# Design review: a minibinder against a Nudix hydrolase domain-containing protein

The binder covered an exposed, largely hydrophobic strand and the surrounding strands and loops of its target, a Nudix hydrolase domain-containing protein from Bacilli. The second strand of the 86-residue binder paired with that target strand, and two helices lay against the surface nearby. All structures and binding outcomes were computed, not measured in the lab.

Target sequence: MYTYQDSLGNAVSIQFNATKEADDVLVIARFHDAWLFTSHKTRGIEFPGGKGERKETNEDTARRETMEETGAKLDKLHRIAQYEVKTAERIFSKRVFFANVMGFVNQVDYMETHGPILIAGDLRDIVKAESFSFFMRDEGMQVVIQEVMHQMQINNWR

Starting binder: MERKYYIAIYEDEDGELLPVLADSEEALEGFRKKFRESNAKGESPMILRKLYELTEEQEEELVAIQWNDQNPYSQENDFKELPVNN

The two are predicted to dock like this:
């Protein structure tokens, strides 16, 4: 478990073995060595994700949000980590998945986003750019990315 | 030397364009190799149509205008075009 305080003063913990369903999801997806992002119209560039809806599992939410925001079809989803964030007002959780992208379906409307963005390079450096959202540039994202790289290596994910 | 960035424009089977940004020559070569391997297997073939080299300033401006919203490949741009071999 990794614990820290974010730049807004929130207490954050990251667990790598959590099995309880989370409130939100985040998807770290890869297509041929390029990483999948989307551009949120107000938050900036970030991994696809969003809030779960009624009767959805976290996997259902991950596939739905990724398709809506980027058009990407995901292969098997792998659980990487779960954030828990304690603000002054509430506690919420976010499940992080890794997946490979199998292909894209062109969308007429990407809803809250401007569609898919593919970026090849070192993910640890990519997410630090100012165009990326607060959550992407946060300390915890570096810990999560390191875990993704580790899991890809030990599991030989292509 | 100034850090260079790259944009590769791929076209899918349906004629839709998929831009891929790379932050180095190594990253560019890496995903191009993967795309060639996928094409050789016939798995949703993607054809490289355009390849551009960007300065750091050009990359920063492009990312800031939210890539897909501007469609820089349908308009005149000042990016350095690189040769493409299929």
């Amino acid at each position: 478990m990794y614990t820290y305080q974010d730049s807004l003063g929130n207490a954050v913990s990251i667990q790598f073995n959590a099995t309880k369903e989370a409130d939100d999801v985040l998807v770290i997806a890869r297509f041929h060595d390029a990483w999948l992002f989307t551009s949120h119209k107000t938050r900036g560039i970030e991994f696809p994700g969003g809030k779960g809806e009624r009767k959805e599992t976290n996997e259902d939410t991950a596939r739905r949000e990724t398709m809506e925001e980027t058009g990407a079809k995901l292969d098997k989803l792998h659980r990487i980590a779960q954030y828990e964030v304690k603000t002054a007002e509430r506690i919420f959780s976010k499940r992080v998945f890794f997946a490979n992208v199998m292909g894209f379906v062109n969308q007429v409307d990407y809803m809250e986003t401007h569609g898919p963005i593919l970026i090849a390079g070192d993910l640890r450096d990519i997410v630090k750019a100012e165009s990326f959202s607060f959550f992407m540039r946060d300390e915890g994202m570096q810990v999560v990315i390191q875990e993704v790289m580790h899991q890809m290596q030990i599991n030989n994910w292509r | 030397m100034e850090r260079k960035y790259y944009i590769a424009i791929y076209e899918d089977e349906d004629g839709e364009l998929l831009p891929v940004l790379a932050d180095s020559e190594e990253a560019l070569e890496g995903f191009r190799k993967k795309f060639r391997e996928s094409n050789a297997k016939g798995e949703s073939p993607m054809i490289l149509r355009k390849l551009y080299e960007l300065t750091e300033e050009q990359e920063e401006e492009l990312v800031a205008i939210q890539w897909n919203d501007q469609n820089p490949y349908s308009q005149e741009n000042d990016f350095k075009e690189l040769p493409v071999n299929n």

Each variant was compared with the parent sequence, meaning the best design at that point.

## The aromatic patch and the H114 loop

The first variant combined L18M and F35Y. Binder L18, on strand 2, had rested against target F31, F104 and L118, and binder F35, on helix 1, against target F31 and H32. The predicted outcome for binding was essentially no change, so the parent stayed. M18 traded target F31 for P116, while Y35 kept the same partners. Either both swaps were tolerated here or their effects cancelled.

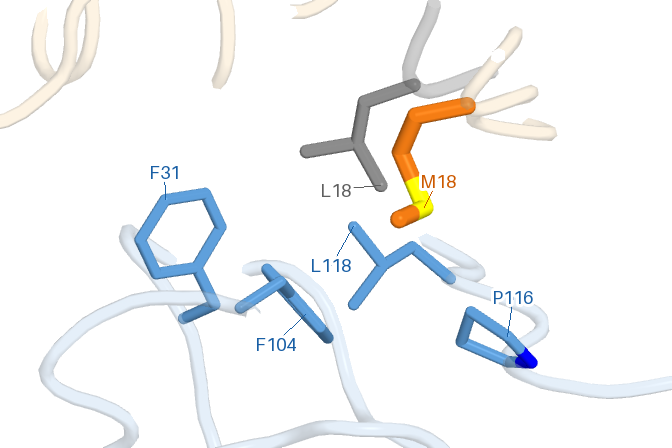
L18M is shown with the old side chain in gray, the new one in orange, and target F31, F104, P116 and L118 in blue. The close-ups each come from a single predicted structure, whose polar contacts are dashed; some don't hold up in repeat predictions, and the text doesn't count them.

Q66D replaced a helix 2 glutamine that lay against target H114 and hydrogen-bonded to it. Carrying this swap, the binder was impaired in predicted binding, and the variant was dropped. D66 kept both kinds of contact with the histidine, so the contacts did not explain the decline.

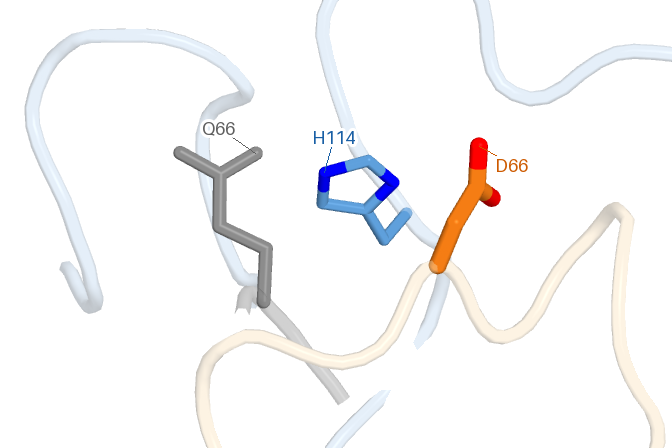
Q66D is shown beside target H114, with the old binder laid onto the new pose.

D69G removed a loop side chain that also leaned on target H114. Upon this swap, the complex was predicted to form far more readily, and the variant became the parent sequence. G69 only grazed the histidine, and binder Q66 and N68 lost their hydrogen bonds to it. Glycine may have relaxed the end of helix 2, freeing it from contacts that cost more than they returned.

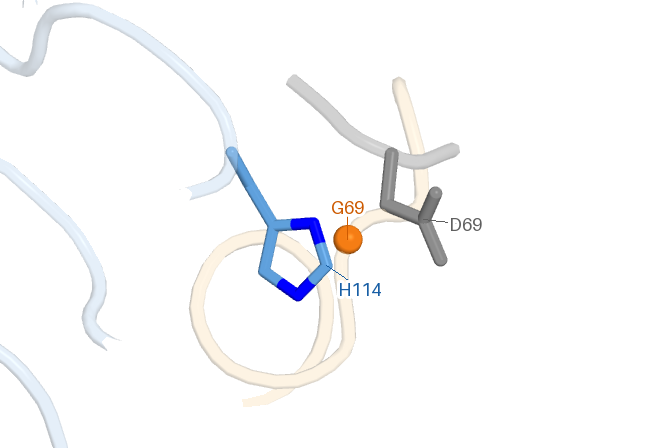
D69G is shown beside target H114.

## The paired strand and its flanks

L21F and K34M came together. Binder L21 had made backbone hydrogen bonds with target L118 and A120 and nestled against I119, while binder K34 lay on target H32 and D33. With these swaps made, the parent was predicted to remain the better binder by far. The variant could not be placed reliably on the target. A rigid ring may have crowded the strand pairing, or the lysine's charge may have been missed near target D33.

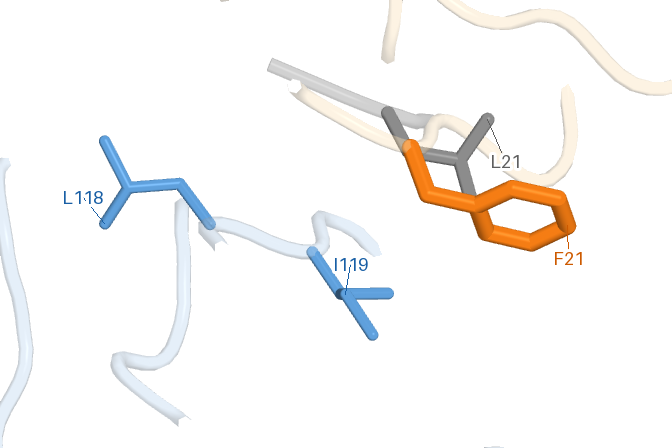
L21F is shown with target L118 and I119.

D14E lengthened a binder loop residue that had just reached target N106. After the swap, the predicted affinity was far lower, and the parent was retained. E14 still only brushed that asparagine, but binder D23 lost its contacts with target G121 and the D122 backbone. This suggested a shift at the other end of the paired strand, though the local contacts gave no cause.

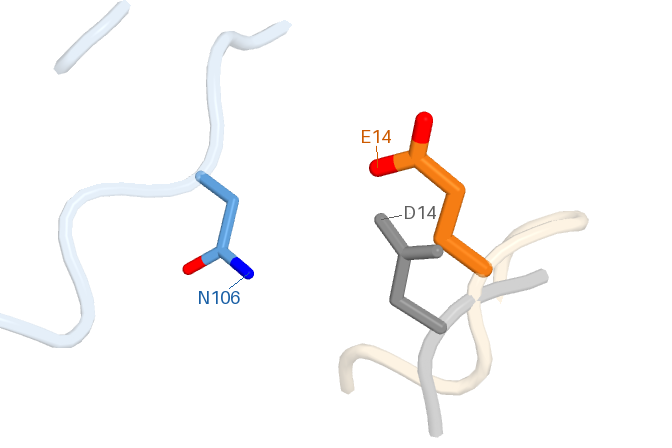
D14E is shown beside target N106.

F35Y was then tried alone, again changing the ring that sat against target F31 and H32. What it did to modelled binding was reduce it sharply, and it was not kept. Y35 held the same partners, while the binder's own F31 moved from target A120 toward target F31 and H32. A similar move had accompanied the neutral L18M and F35Y pair, so any cost of the added hydroxyl apparently depended on the surrounding sequence.

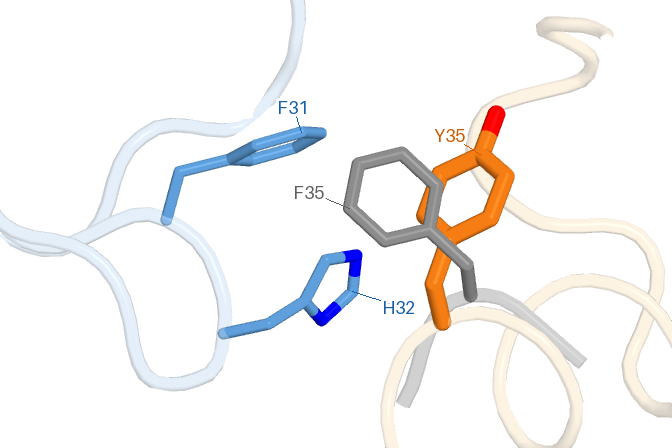
F35Y is shown with target F31 and H32.

D14E returned alongside W67A. Binder D14 had grazed target N106, and binder W67, on helix 2, had covered target R43, G44 and I45, with its backbone hydrogen-bonded to S39. The predicted outcome was an improvement, and both swaps entered the parent sequence. E14 now hydrogen-bonded to target N106, and A67 kept the backbone bond and the contact with target I45. Since D14E alone had fared badly, W67A made the difference in that background, perhaps because shedding a bulky ring let the binder settle. It was not tested without E14.

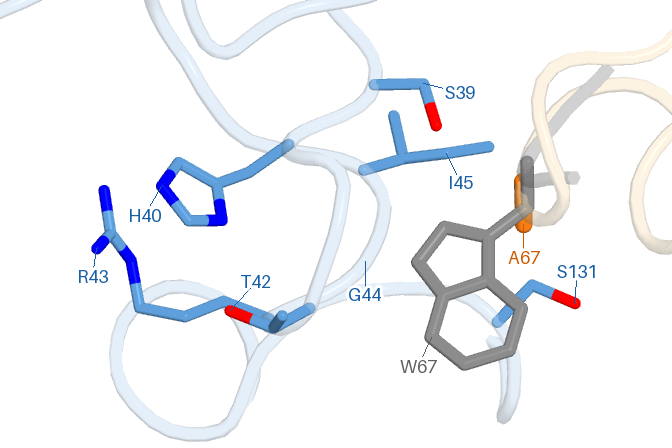
W67A is shown with target S39, H40, T42, R43, G44, I45 and S131.

D23N was paired with P83E. Binder D23 had extended the backbone pairing to target A120, touched G121 and hydrogen-bonded to the D122 backbone, whereas binder P83 had no lasting contact. Carrying both swaps, the binder was expected to bind less well, and the parent stood. N23 kept only the bond to target A120, and E83 stayed free. Binder K34 gained a salt bridge with target D33 but also neared the like charge of target R30. Aspartate probably suited the target's loop backbone better, although losing the proline could also have mattered.

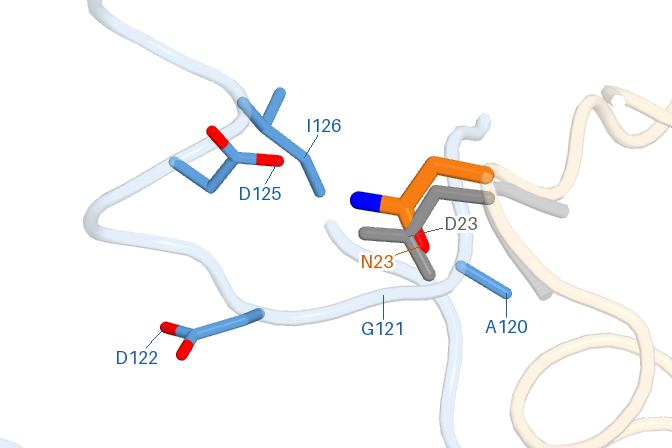
D23N is shown with target A120, G121, D122, D125 and I126.

S44D put a charge on a binder loop position with no regular target partner. Upon this swap, the modelled complex formed about as readily, leaving the parent unchanged. D44 skimmed target F31, M102 and G103, probably too lightly to matter. The salt bridge between binder K34 and target D33 appeared again, without evident benefit.

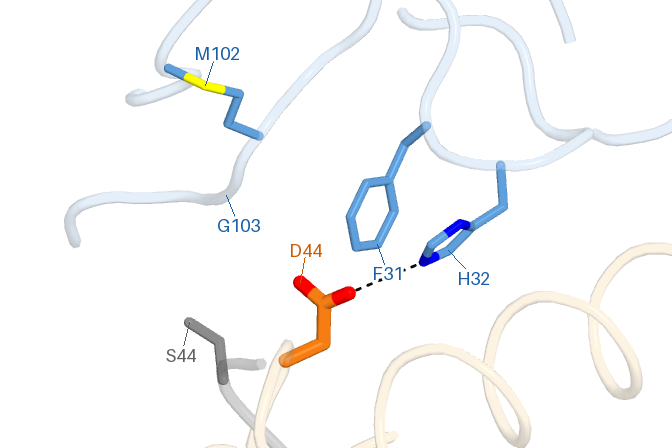
S44D is shown with target F31, H32, M102 and G103.

L21M and S38L changed the binder leucine lying on target I119 and a helix 1 serine at the edge of target H32. With this pair in place, the parent was by far the better predicted binder and was retained. M21 preserved the leucine's contacts, and L38 settled on the histidine. However, binder D12 and E14 lost their hydrogen bonds to target N106, and binder D23 lost its pairing with target A120. Either swap may have tilted the binder enough to loosen both ends of the strand.

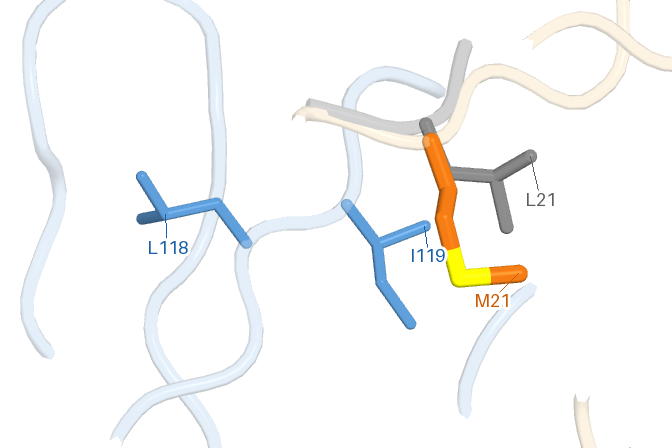
L21M is shown with target L118 and I119.

D12T and V20P altered a strand 1 aspartate that hydrogen-bonded to target N106 and a strand 2 valine resting on target L118. After these swaps, the computed affinity was far lower, and neither was kept. No dependable bound arrangement emerged. Proline lacks a backbone amide hydrogen and tends to distort strands, making it a plausible cause, but D12T could have contributed.

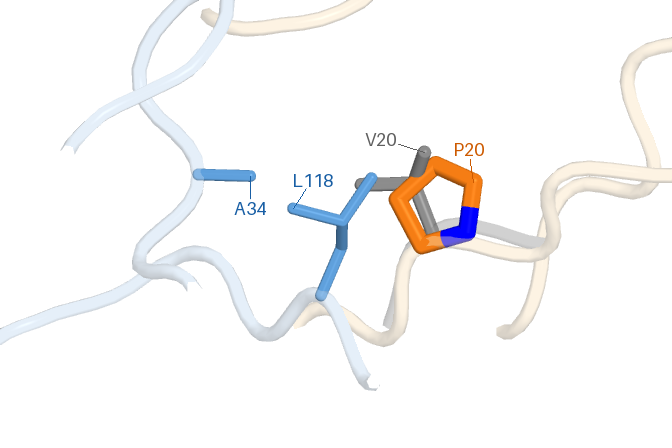
V20P is shown with target A34 and L118.

V20F and A64H changed the same valine on target L118 and a helix 2 alanine that scarcely met target S131. Their effect on predicted binding was a large reduction, so the parent stayed. The binder's position was again uncertain. Both swaps added bulk, and either might have prevented a close fit.

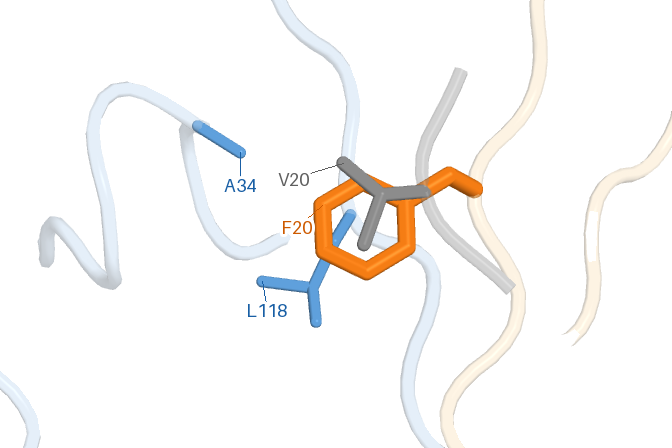
V20F is shown with target A34 and L118.

## Helix 2 and the N106 edge

N68K replaced a helix 2 asparagine that by then only brushed target S39 and H114. The computed outcome for binding was an improvement, and the swap joined the parent sequence. K68 made no persistent target contact, so no new interaction explained the gain. As with D69G, easing away from target H114 may have helped.

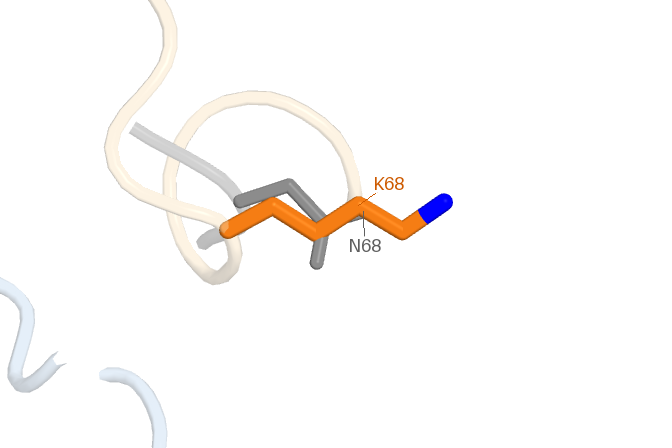
N68K is shown with no target residue near enough to be drawn.

E16L changed a strand 2 glutamate that lay against target N106. Carrying leucine, the binder was impaired in modelled binding, and the swap was left out. L16 still met the asparagine, while binder F31 left target A120 for target F31, H32 and A34. A hydrophobic side chain was probably a poorer neighbor for the polar amide.

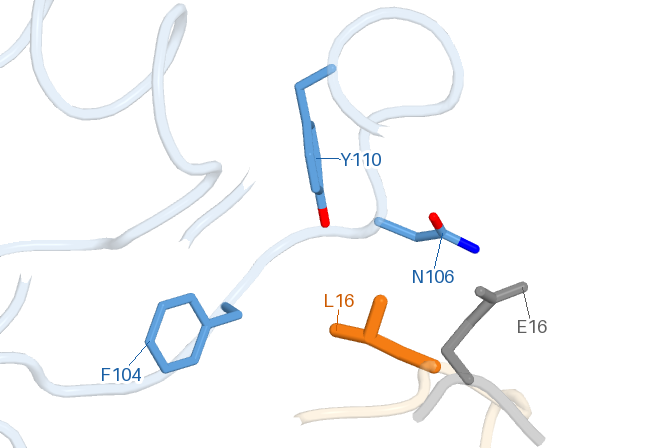
E16L is shown with target F104, N106 and Y110.

E59F and V63S both fell on helix 2. Binder E59 had had no stable partner, and binder V63 had lightly touched target I45, S131 and F132. Upon these swaps, the complex was predicted to form more readily, and both were kept. F59 just reached target I119, S63 stayed near target I45 and S131, and binder L18 lost its contact with target F31. The ring may have added hydrophobic cover, or the smaller serine may have eased the fit, but neither was tested alone.

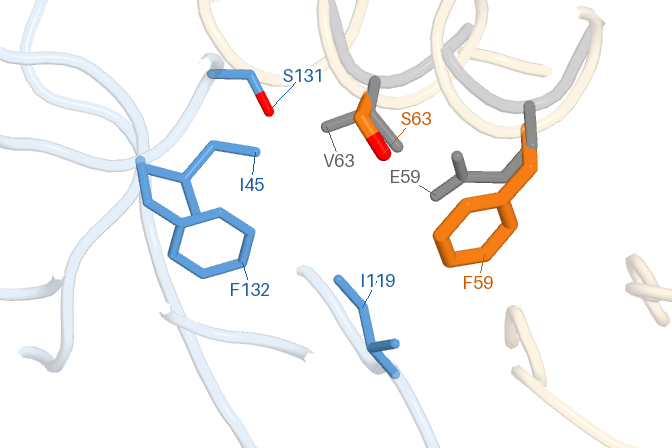
V63S and E59F are shown with target I45, I119, S131 and F132.

## The whole interface

The best design carried D14E, E59F, V63S, W67A, N68K and D69G. It was predicted to bind far better than the start, with a confidently modelled interface.

Final binder: MERKYYIAIYEDEEGELLPVLADSEEALEGFRKKFRESNAKGESPMILRKLYELTEEQFEELSAIQAKGQNPYSQENDFKELPVNN

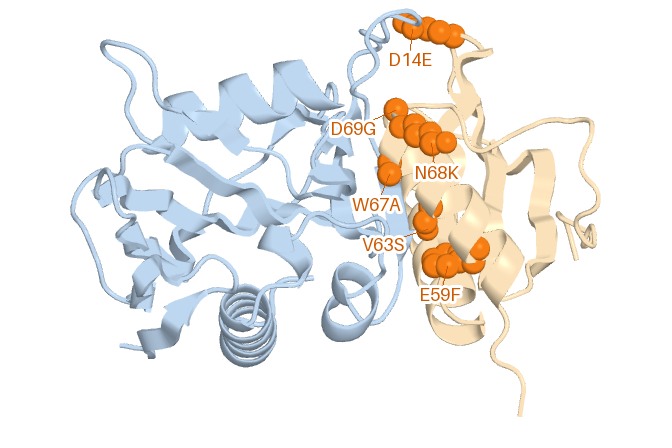
The final complex is shown with the target in pale blue, the binder in pale orange, and side chains that differ from the start as orange spheres.

The predictions favored an intact backbone pairing of binder L21 and D23 with target L118 and A120, supported by aliphatic side chains at binder positions 18, 20 and 21 over target L118 and I119. They also favored polar residues at both ends of that strand: binder D12, E14 and E16 around target N106, and binder D23 at the D122 backbone. E14 succeeded only alongside W67A. On helix 1, the best design kept phenylalanine at 31 against target A120, lysine at 34 beside target D33, and phenylalanine at 35 against target F31 and H32.

Around helix 2, the predictions favored a light touch, with small residues at 63, 67 and 69, alongside F59 and K68, and no need to grip target H114. They disfavored aspartate at binder position 66, leucine at 16 and a lone swap to tyrosine at 35. Every variant that altered binder V20 or L21 fared far worse, though each carried a second swap, so the predictions favored leaving those positions alone.